A cysteine sits at the heart of this site, with a histidine close by. Our target is a Bacteroides protein containing a peptidase C58 YopT-type domain, and our binder is a nanobody. The structures and binding outcomes we'll discuss are all predictions, with no affinity measurements behind them.

Here is the target: MDEKLLPYFENVNDGGEQSKYLKEFGNEETQGGICLHLSITWLYLWHNSTNKAPNTIWQEMKTPTLIQQIASNQRSYQQYYPNIADNVSLATRNSLHVTGTNAGEIYQITTNALVKSNMLLYVINLEKDHKPVGRHAIAAIATRGRFYLYDPNVGVMSVPMPNMKELIEKIPYIYGKHSLNISQTSVYNIS

And here is the starting nanobody, numbered straight along its chain: QVQLVESGGGLVQAGDSLRLSCAASGRTDSIKTMAWFRQAPGKEREFVAAIYWSGGSTYYADSVRGRFTISKDNAKNTVNLRMNSLKSEDTAIYYCAALVLLGWFSVRNEYVYDYWGQGTQVTVSS

Structure prediction before any mutation:
């Protein structure tokens, strides 16, 4: 566990990678895009839960059975890539929808998006040496005075809402360890 | 946190076959994709082949398709490159690489690979 991220985990089990389960239970087509369906599934399960904390949902997602279901959903819906709204609707059986989108600097677009909804999906564009290298999906939930951030490469982090900027600024730090810069972020309001 | 060691390079004649191997150690449970790249003298490093670690889908550069085969052994944390019908143009240092991030990345893009071996020389004489 990265020492600089430790303060943002409520429990030691809120951090970690899902790479063990992907190695054993995923398939080759889902590895390149499963971050989207992991992020959508986290929002879906929290939305349908009764009073569970978002980091508790993450603990439930660490099972082989659920990883297989997510990989199967990814395979079934990959023909709709890169249409994010269709992926959200189909993967959640129409219980969640994209209701808005914006692009820009991640902290500014987050604060603007939280005016409209408390569930957010992000797609970040990554570059190295000013060349595009790929994209990655992450998600956020604002609830009960806390901002929760799920990154499939890291786990679930959270802070009290007044400290939200501090946590969001860890996203560039995480990818900077891999010599990657974030060139643009898109946020999708989910409800 | 991942170490990669290539082996199997050497001097061969055109038309021969050669097998390269790459052994991964350390945090190998984080590996998403393994790849081979090569660099000939005076040229930029170029993609050769890649394999997804979970299930084994493979990708090849056009210049090697049909002649080279990438394979893996997840239990031994190794990836192999079987090179058939070698040509003088295949002469290069061959590098093993590992990708450890989830994301929408092109497996052909050398910049997404976090870990690299030191390389093994393949020389094909005519």
């Amino acid at each position: 566990m990265d020492e600089k991220l430790l303060p943002y985990f409520e429990n030691v089990n809120d951090g970690g990678e899902q790479s063990k389960y992907l190695k054993e239970f995923g398939n080759e087509e889902t590895q390149g895009g499963i971050c989207l369906h992991l992020s959508i599934t986290w929002l879906y399960l929290w939305h349908n839960s009764t009073n569970k904390a978002p980091n508790t949902i993450w603990q439930e997602m660490k099972t082989p059975t659920l990883i297989q279901q997510i990989a199967s959903n990814q395979r079934s819906y990959q023909q709709y890539y890169p249409n994010i709204a269709d992926n959200v609707s189909l993967a959640t059986r129409n219980s969640l929808h994209v209701t808005g989108t914006n692009a820009g600097e991640i902290y500014q677009i987050t604060t603007n998006a939280l005016v409209k909804s408390n569930m957010l999906l992000y797609v970040i564009n990554l570059e190295k040496d000013h060349k595009p290298v790929g994209r990655h999906a992450i998600a956020a939930i604002a609830t009960r005075g806390r901002f929760y951030l799920y990154d499939p490469n890291v786990g679930v982090m959270s802070v009290p809402m007044p400290n939200m900027k501090e946590l969001i600024e860890k996203i560039p730090y995480i990818y900077g360890k891999h010599s990657l810069n974030i060139s643009q972020t898109s946020v999708y309001n989910i409800s | 946190q991942v170490q990669l060691v290539e082996s199997g390079g050497g001097l061969v004649q055109a038309g021969d076959s050669l097998r390269l191997s790459c052994a991964a150690s350390g945090r190998t449970d984080s590996i998403k994709t393994m790849a081979w790249f090569r660099q000939a003298p005076g040229k930029e490093r170029e993609f050769v082949a890649a394999i997804y670690w979970s299930g084994g889908s493979t990708y090849y550069a056009d210049s090697v398709r049909g002649r080279f085969t990438i394979s893996k052994d997840n239990a031994k944390n190794t990836v192999n490159l079987r090179m058939n019908s070698l040509k003088s143009e295949d002469t290069a240092i061959y590098y093993c690489a590992a990708l450890v991030l989830l994301g929408w990345f092109s497996v052909r893009n050398e910049y997404v690979y976090d870990y690299w071996g030191q390389g093994t020389q393949v020389t094909v004489s005519s």

That cysteine is the target's C35, and the histidine is H136. The nanobody reaches toward them with CDR3, while CDR1 and CDR2 lie along the target's S19 to Q31 stretch. Each variant is built on the baseline, our best design so far. The residues we change are always the nanobody's, and those they touch are the target's.

We begin in CDR3 with L101T/W104F. L101 rests against Y175 and H178, while W104 nestles among G33, L36, Y81, V123, R135 and H136, pairing backbones with R135. Following these changes, the complex shows severely impaired predicted binding. No reliable pose emerges, perhaps because both replacements offer less nonpolar surface.

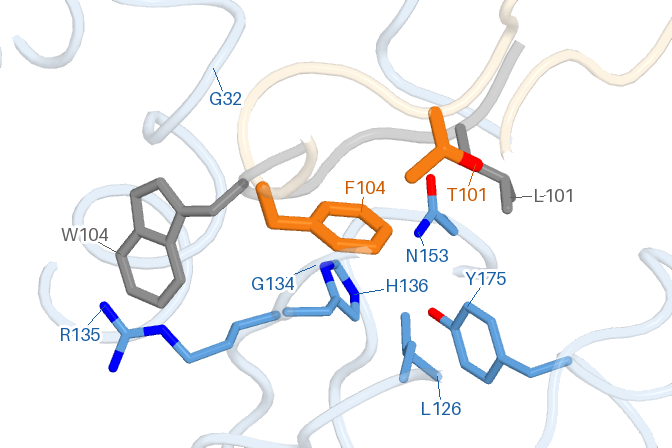
W104F and L101T laid onto the earlier pose near target R135, H136 and Y175, with old side chains gray, new ones orange and target residues blue. In every panel, a dashed line is a polar contact in that particular model; the text goes by what most predictions agree on, which may be fewer bonds.

Now take K32R/L101P, changing a CDR1 lysine that leans on S19 and that same leucine. According to the prediction, this variant binds far worse than the baseline. It finds no convincing placement. Proline may distort CDR3, though we can't separate its effect from arginine's.

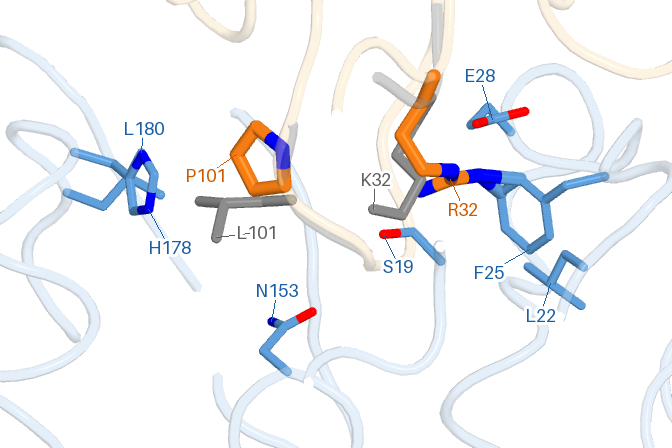
K32R and L101P near target S19, L22 and H178.

Let's talk about D29T/T33Q, in CDR1. D29 hydrogen-bonds through its backbone to S19, and T33 grazes Q31. The pair hurts predicted binding. T29 makes no lasting contact, and Q33 still only grazes. The pose shifts, and the nanobody's L102 trades L22, P152 and its H136 hydrogen bond for Q18 and S19, probably a poor exchange.

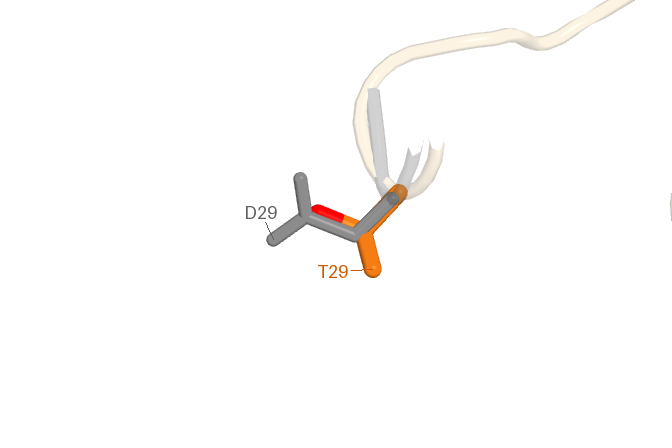
D29T, with the old binder laid onto the new pose and no target residue close enough to draw.

In G56M/N109A, the CDR2 glycine brushes E28, and the CDR3 asparagine brushes P132 and V133. These changes leave the nanobody a weaker binder in the model. Neither new residue holds a contact. Elsewhere some contacts form, but L102 loses L22 and W104 loses Y81, so the cost may be indirect.

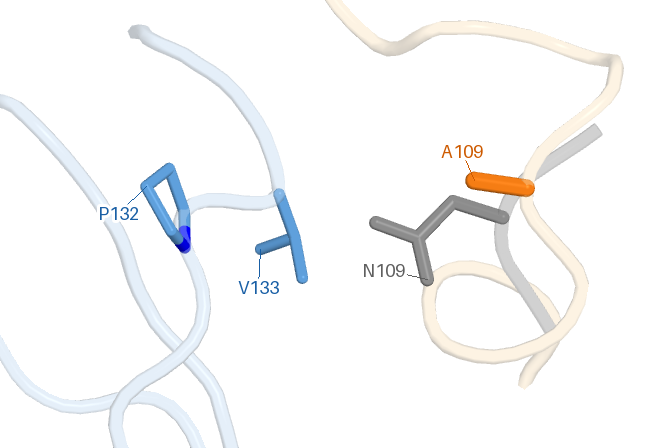
N109A beside target P132 and V133.

G103R/F105S takes us back into CDR3. G103 skims Q31 to G33, C35, R135 and H136, while F105 lies on L126, V133 and G134. After these changes, computed binding falls sharply. There is no dependable pose. Arginine may crowd a narrow passage, and serine gives up an aromatic ring on a nonpolar patch.

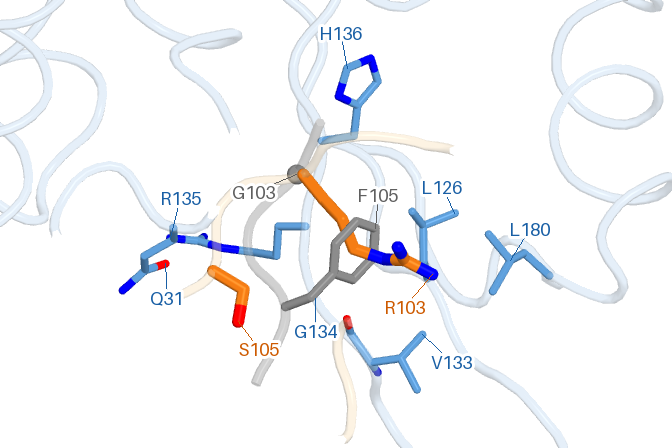
G103R and F105S near target L126, V133, R135 and H136.

S54Q/W104L changes a CDR2 serine lightly touching L22, K23 and G26, plus the tryptophan beside R135 and H136. The prediction has this variant binding far worse than the baseline. Its position is uncertain. Leucine, like phenylalanine, may be too small to stand in for tryptophan.

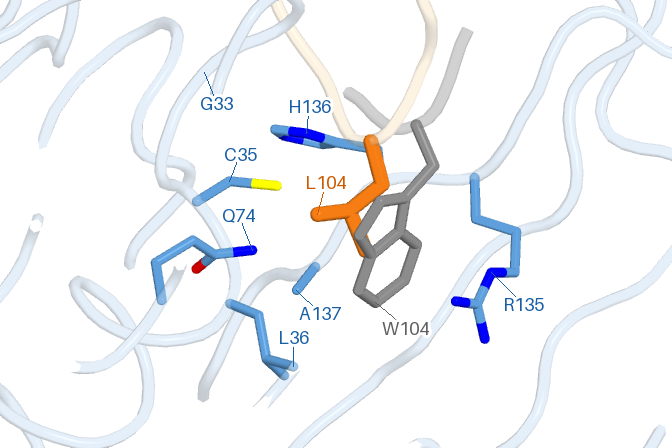
W104L among target C35, L36, R135 and H136.

Consider L102S/Y111N, both in CDR3. L102 sits against L22 and P152, its backbone hydrogen-bonding to H136 and N153, and Y111 rests on K128. This pair badly hurts predicted binding. The model cannot settle on a pose, plausibly because serine leaves the leucine's nonpolar seat empty.

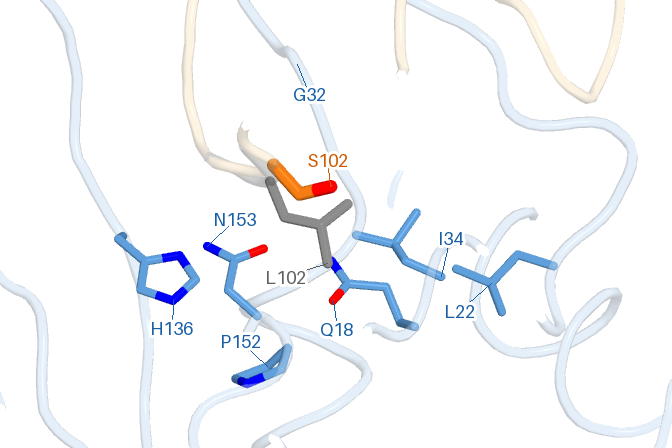
L102S near target L22, H136, P152 and N153.

D29T/S54D revisits the aspartate bonded to S19 and the serine near K23. It leaves the nanobody a much weaker binder by prediction. No trustworthy pose remains. A new negative charge near the target's E24 could be unwelcome, though D29T may contribute too.

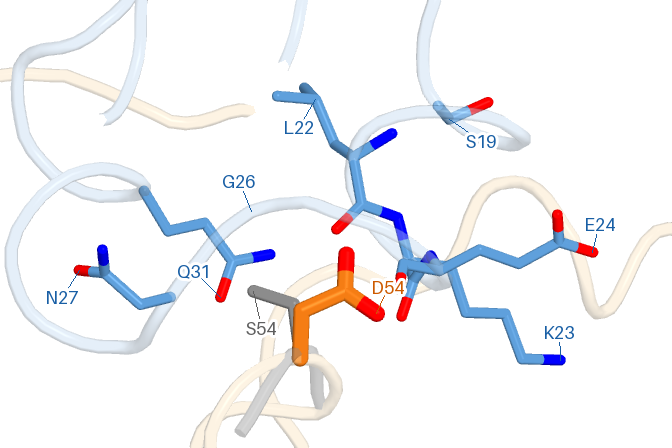
S54D laid onto the earlier pose near target K23, E24 and G26.

With T28I/L102A, we change a CDR1 threonine that grazes K23 and the leucine against L22 and P152. Following this, the complex shows greatly impaired modelled binding. Again the placement is unclear. Alanine is nonpolar but short, suggesting that position 102 needs bulk as well.

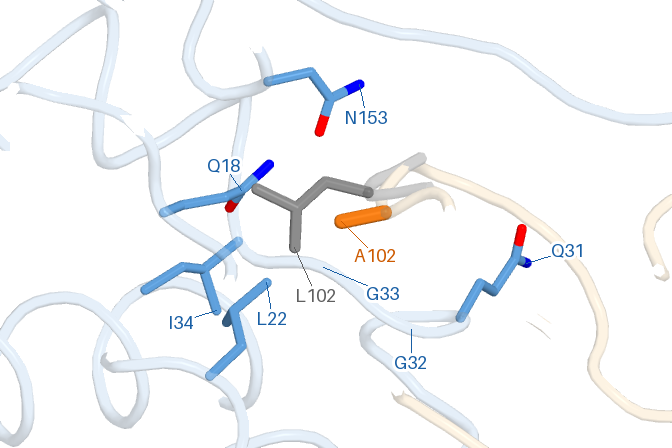
L102A near target Q18, L22 and N153.

G56F/G103L replaces two glycines, one brushing E28 and the other skimming C35 and H136. According to the prediction, the variant binds far worse than the baseline. We get no credible pose. Leucine is uncharged, so if position 103 is responsible, lack of room is the likelier problem.

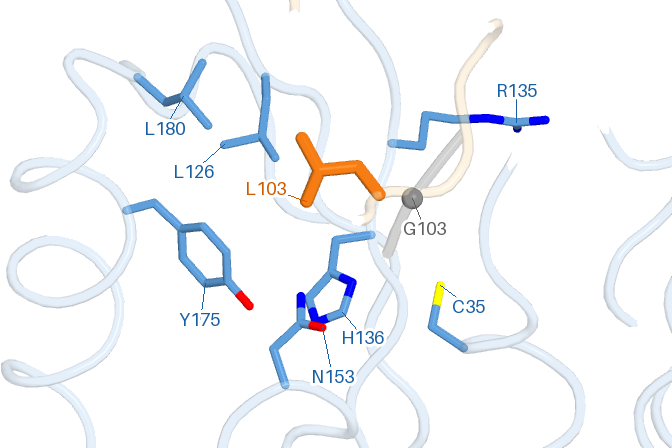
G103L near target C35, R135, H136 and N153.

Let's look at S54R/L101F, changing the serine near K23 and the leucine on Y175 and H178. It does heavy damage to predicted binding. The complex has no well-defined arrangement, so contacts can't tell us which larger side chain is at fault.

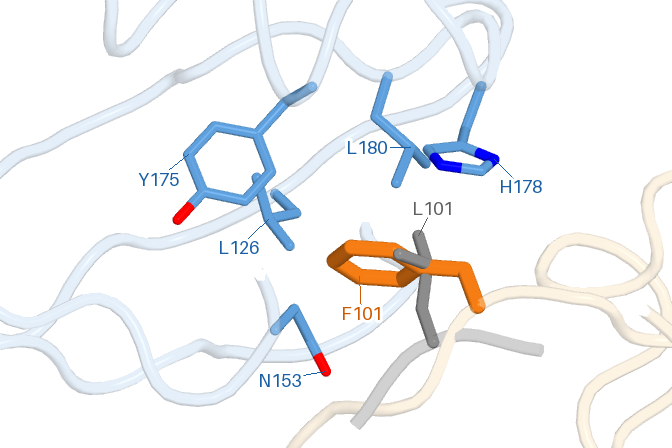
L101F near target L126, Y175 and H178.

S54M/L101V changes those same two residues, near K23 and on Y175 and H178. This leaves a weaker binder, by prediction. M54 only grazes S19 and K23, while V101 keeps the old partners and adds L180. But the pose shifts, and L102 loses P152 and its H136 hydrogen bond, which may outweigh that gain.

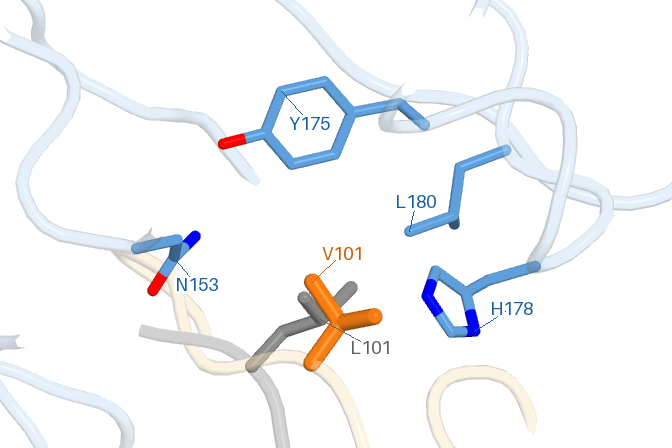
L101V near target Y175, H178 and L180.

L101W/Y111H again alters the leucine on Y175 and H178, along with the tyrosine on K128. With these changes, the complex shows impaired predicted binding. W101 reaches L126, V133, H178 and L180, while H111 touches K131 and V133 and bonds through its backbone to K128. Yet the pose moves, L102 again loses P152 and H136, and W104 leaves G33. New contacts apparently don't repay a disturbed core.

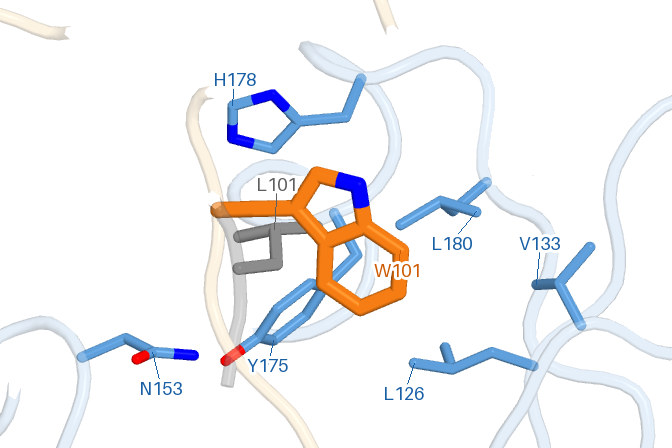
L101W near target L126, V133, H178 and L180.

In K32N/T33V, the lysine leans on S19 and the threonine grazes Q31. The model has this variant binding worse than the baseline. N32 turns to K23, and V33 has no regular partner. L102 loses P152, and W104 loses G33 and Y81, hinting that CDR1 influences how CDR3 sits.

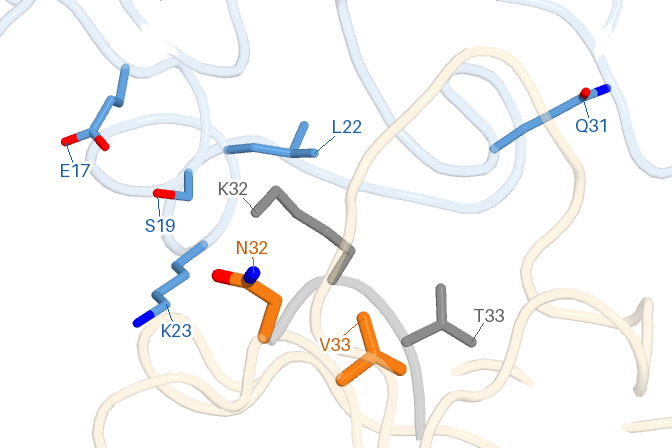
K32N and T33V near target S19, K23 and Q31.

Let's turn to Y111D/V112I, whose original residues rest on K128 and V133, respectively. The pair helps predicted binding and becomes our baseline. D111 and I112 keep those partners, and W104 gains C35. Aspartate plausibly suits the nearby target lysines, K128 and K131, and isoleucine offers more nonpolar surface, but neither is tested alone.

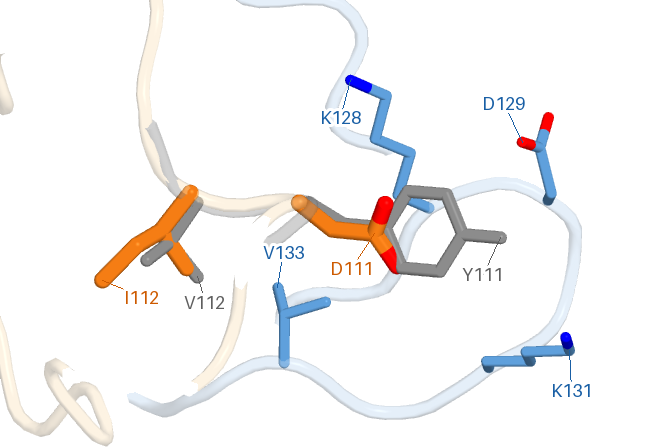
Y111D and V112I beside target K128, K131 and V133.

On that baseline comes S30Y/V107R. S30, in CDR1, has no consistent contact, and V107, in CDR3, brushes E28 and Q31. The changes leave the nanobody a stronger predicted binder, and we carry them forward. Y30 lies against S19 and K20 and hydrogen-bonds to the backbone of G16, while R107 bonds to the backbone of Q31. The nanobody's K32 gains bonds to the S19 and L22 backbones, though Y52 loses Q31. Longer side chains seem to bridge gaps at the rim.

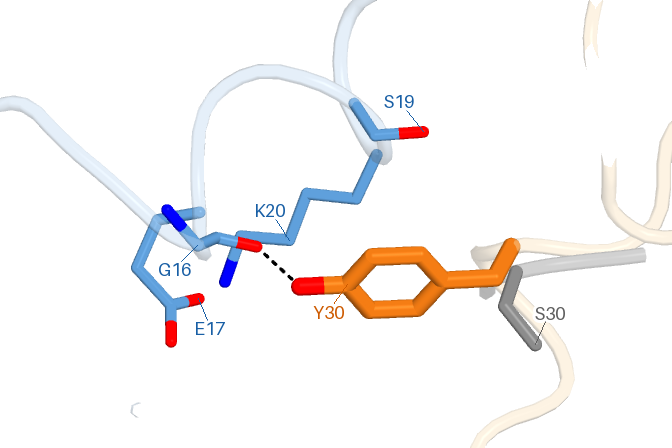
S30Y beside target G16, S19 and K20.

Now for Y52R/G103S. In this baseline, CDR2's Y52 covers E24 through N27, and G103's backbone bonds to E24 and to the backbone of G33. Following the changes, predicted binding is severely impaired. No secure pose appears. Losing the flat ring could matter, as could adding even a small side chain at 103.

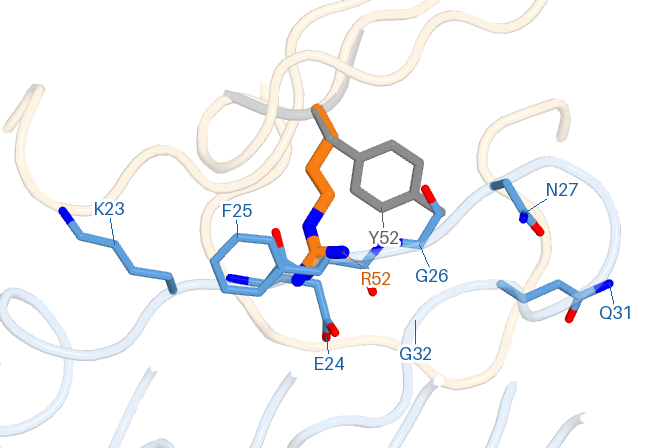
Y52R laid onto the earlier pose near target E24, F25, G26 and N27.

K32N/G103S changes that same glycine, plus the lysine now bonded to S19 and L22 and resting on E24. According to the prediction, it binds far worse than the baseline. N32 merely grazes K23, and S103 bonds to H136 and N153 in place of E24 and G33. Y30 also loses S19, and Y52 loses F25. The new hydrogen bonds probably fail to make up for the old network.

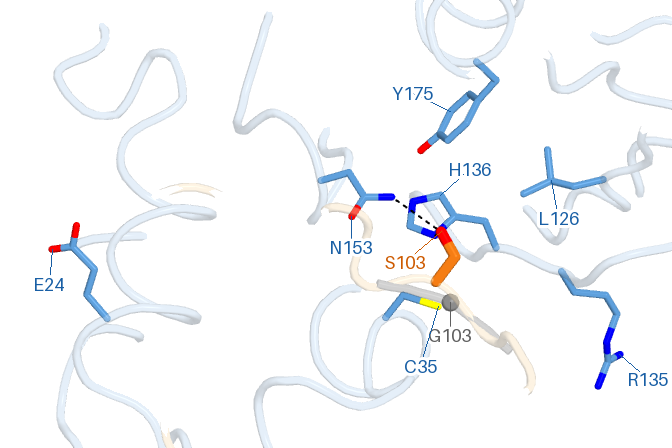
G103S near target E24, C35, H136 and N153.

The best design overall is therefore S30Y/V107R/Y111D/V112I, predicted to bind far better than the start, with a confidently modelled interface.

Its sequence is: QVQLVESGGGLVQAGDSLRLSCAASGRTDYIKTMAWFRQAPGKEREFVAAIYWSGGSTYYADSVRGRFTISKDNAKNTVNLRMNSLKSEDTAIYYCAALVLLGWFSRRNEDIYDYWGQGTQVTVSS

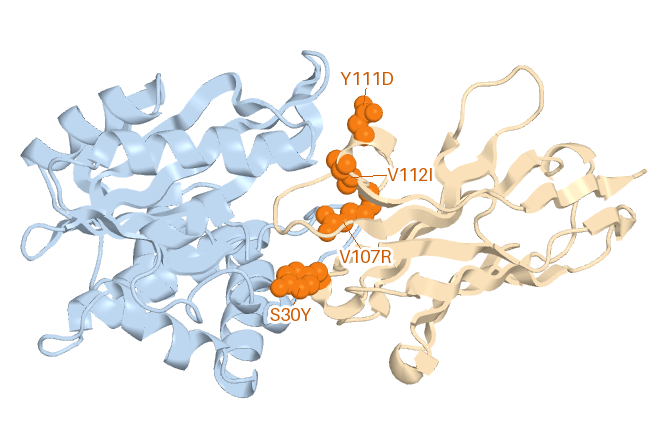
The final complex, with the target pale blue, the binder pale orange and the changed side chains as orange spheres.

So what does this target want? Because changes come in pairs, single positions are judged by inference, but the predictions favor an intact CDR3 core. That means L101 against the target's Y175 and H178, L102 against L22 and P152, glycine at 103, a large tryptophan at 104 beside C35 and H136, and an aromatic F105 on L126. Around that core, they favor keeping the nanobody's K32 and Y52 along the target's S19 to N27 stretch.

The predicted gains lie at the rim: tyrosine at 30 and arginine at 107 to reach target backbone, and aspartate at 111, accompanied by isoleucine at 112. In the final model, that aspartate forms a salt bridge with the target's K131. The predictions argue against shrinking L102 or W104, resizing L101, giving position 103 a side chain, or adding contacts at the price of unseating CDR3.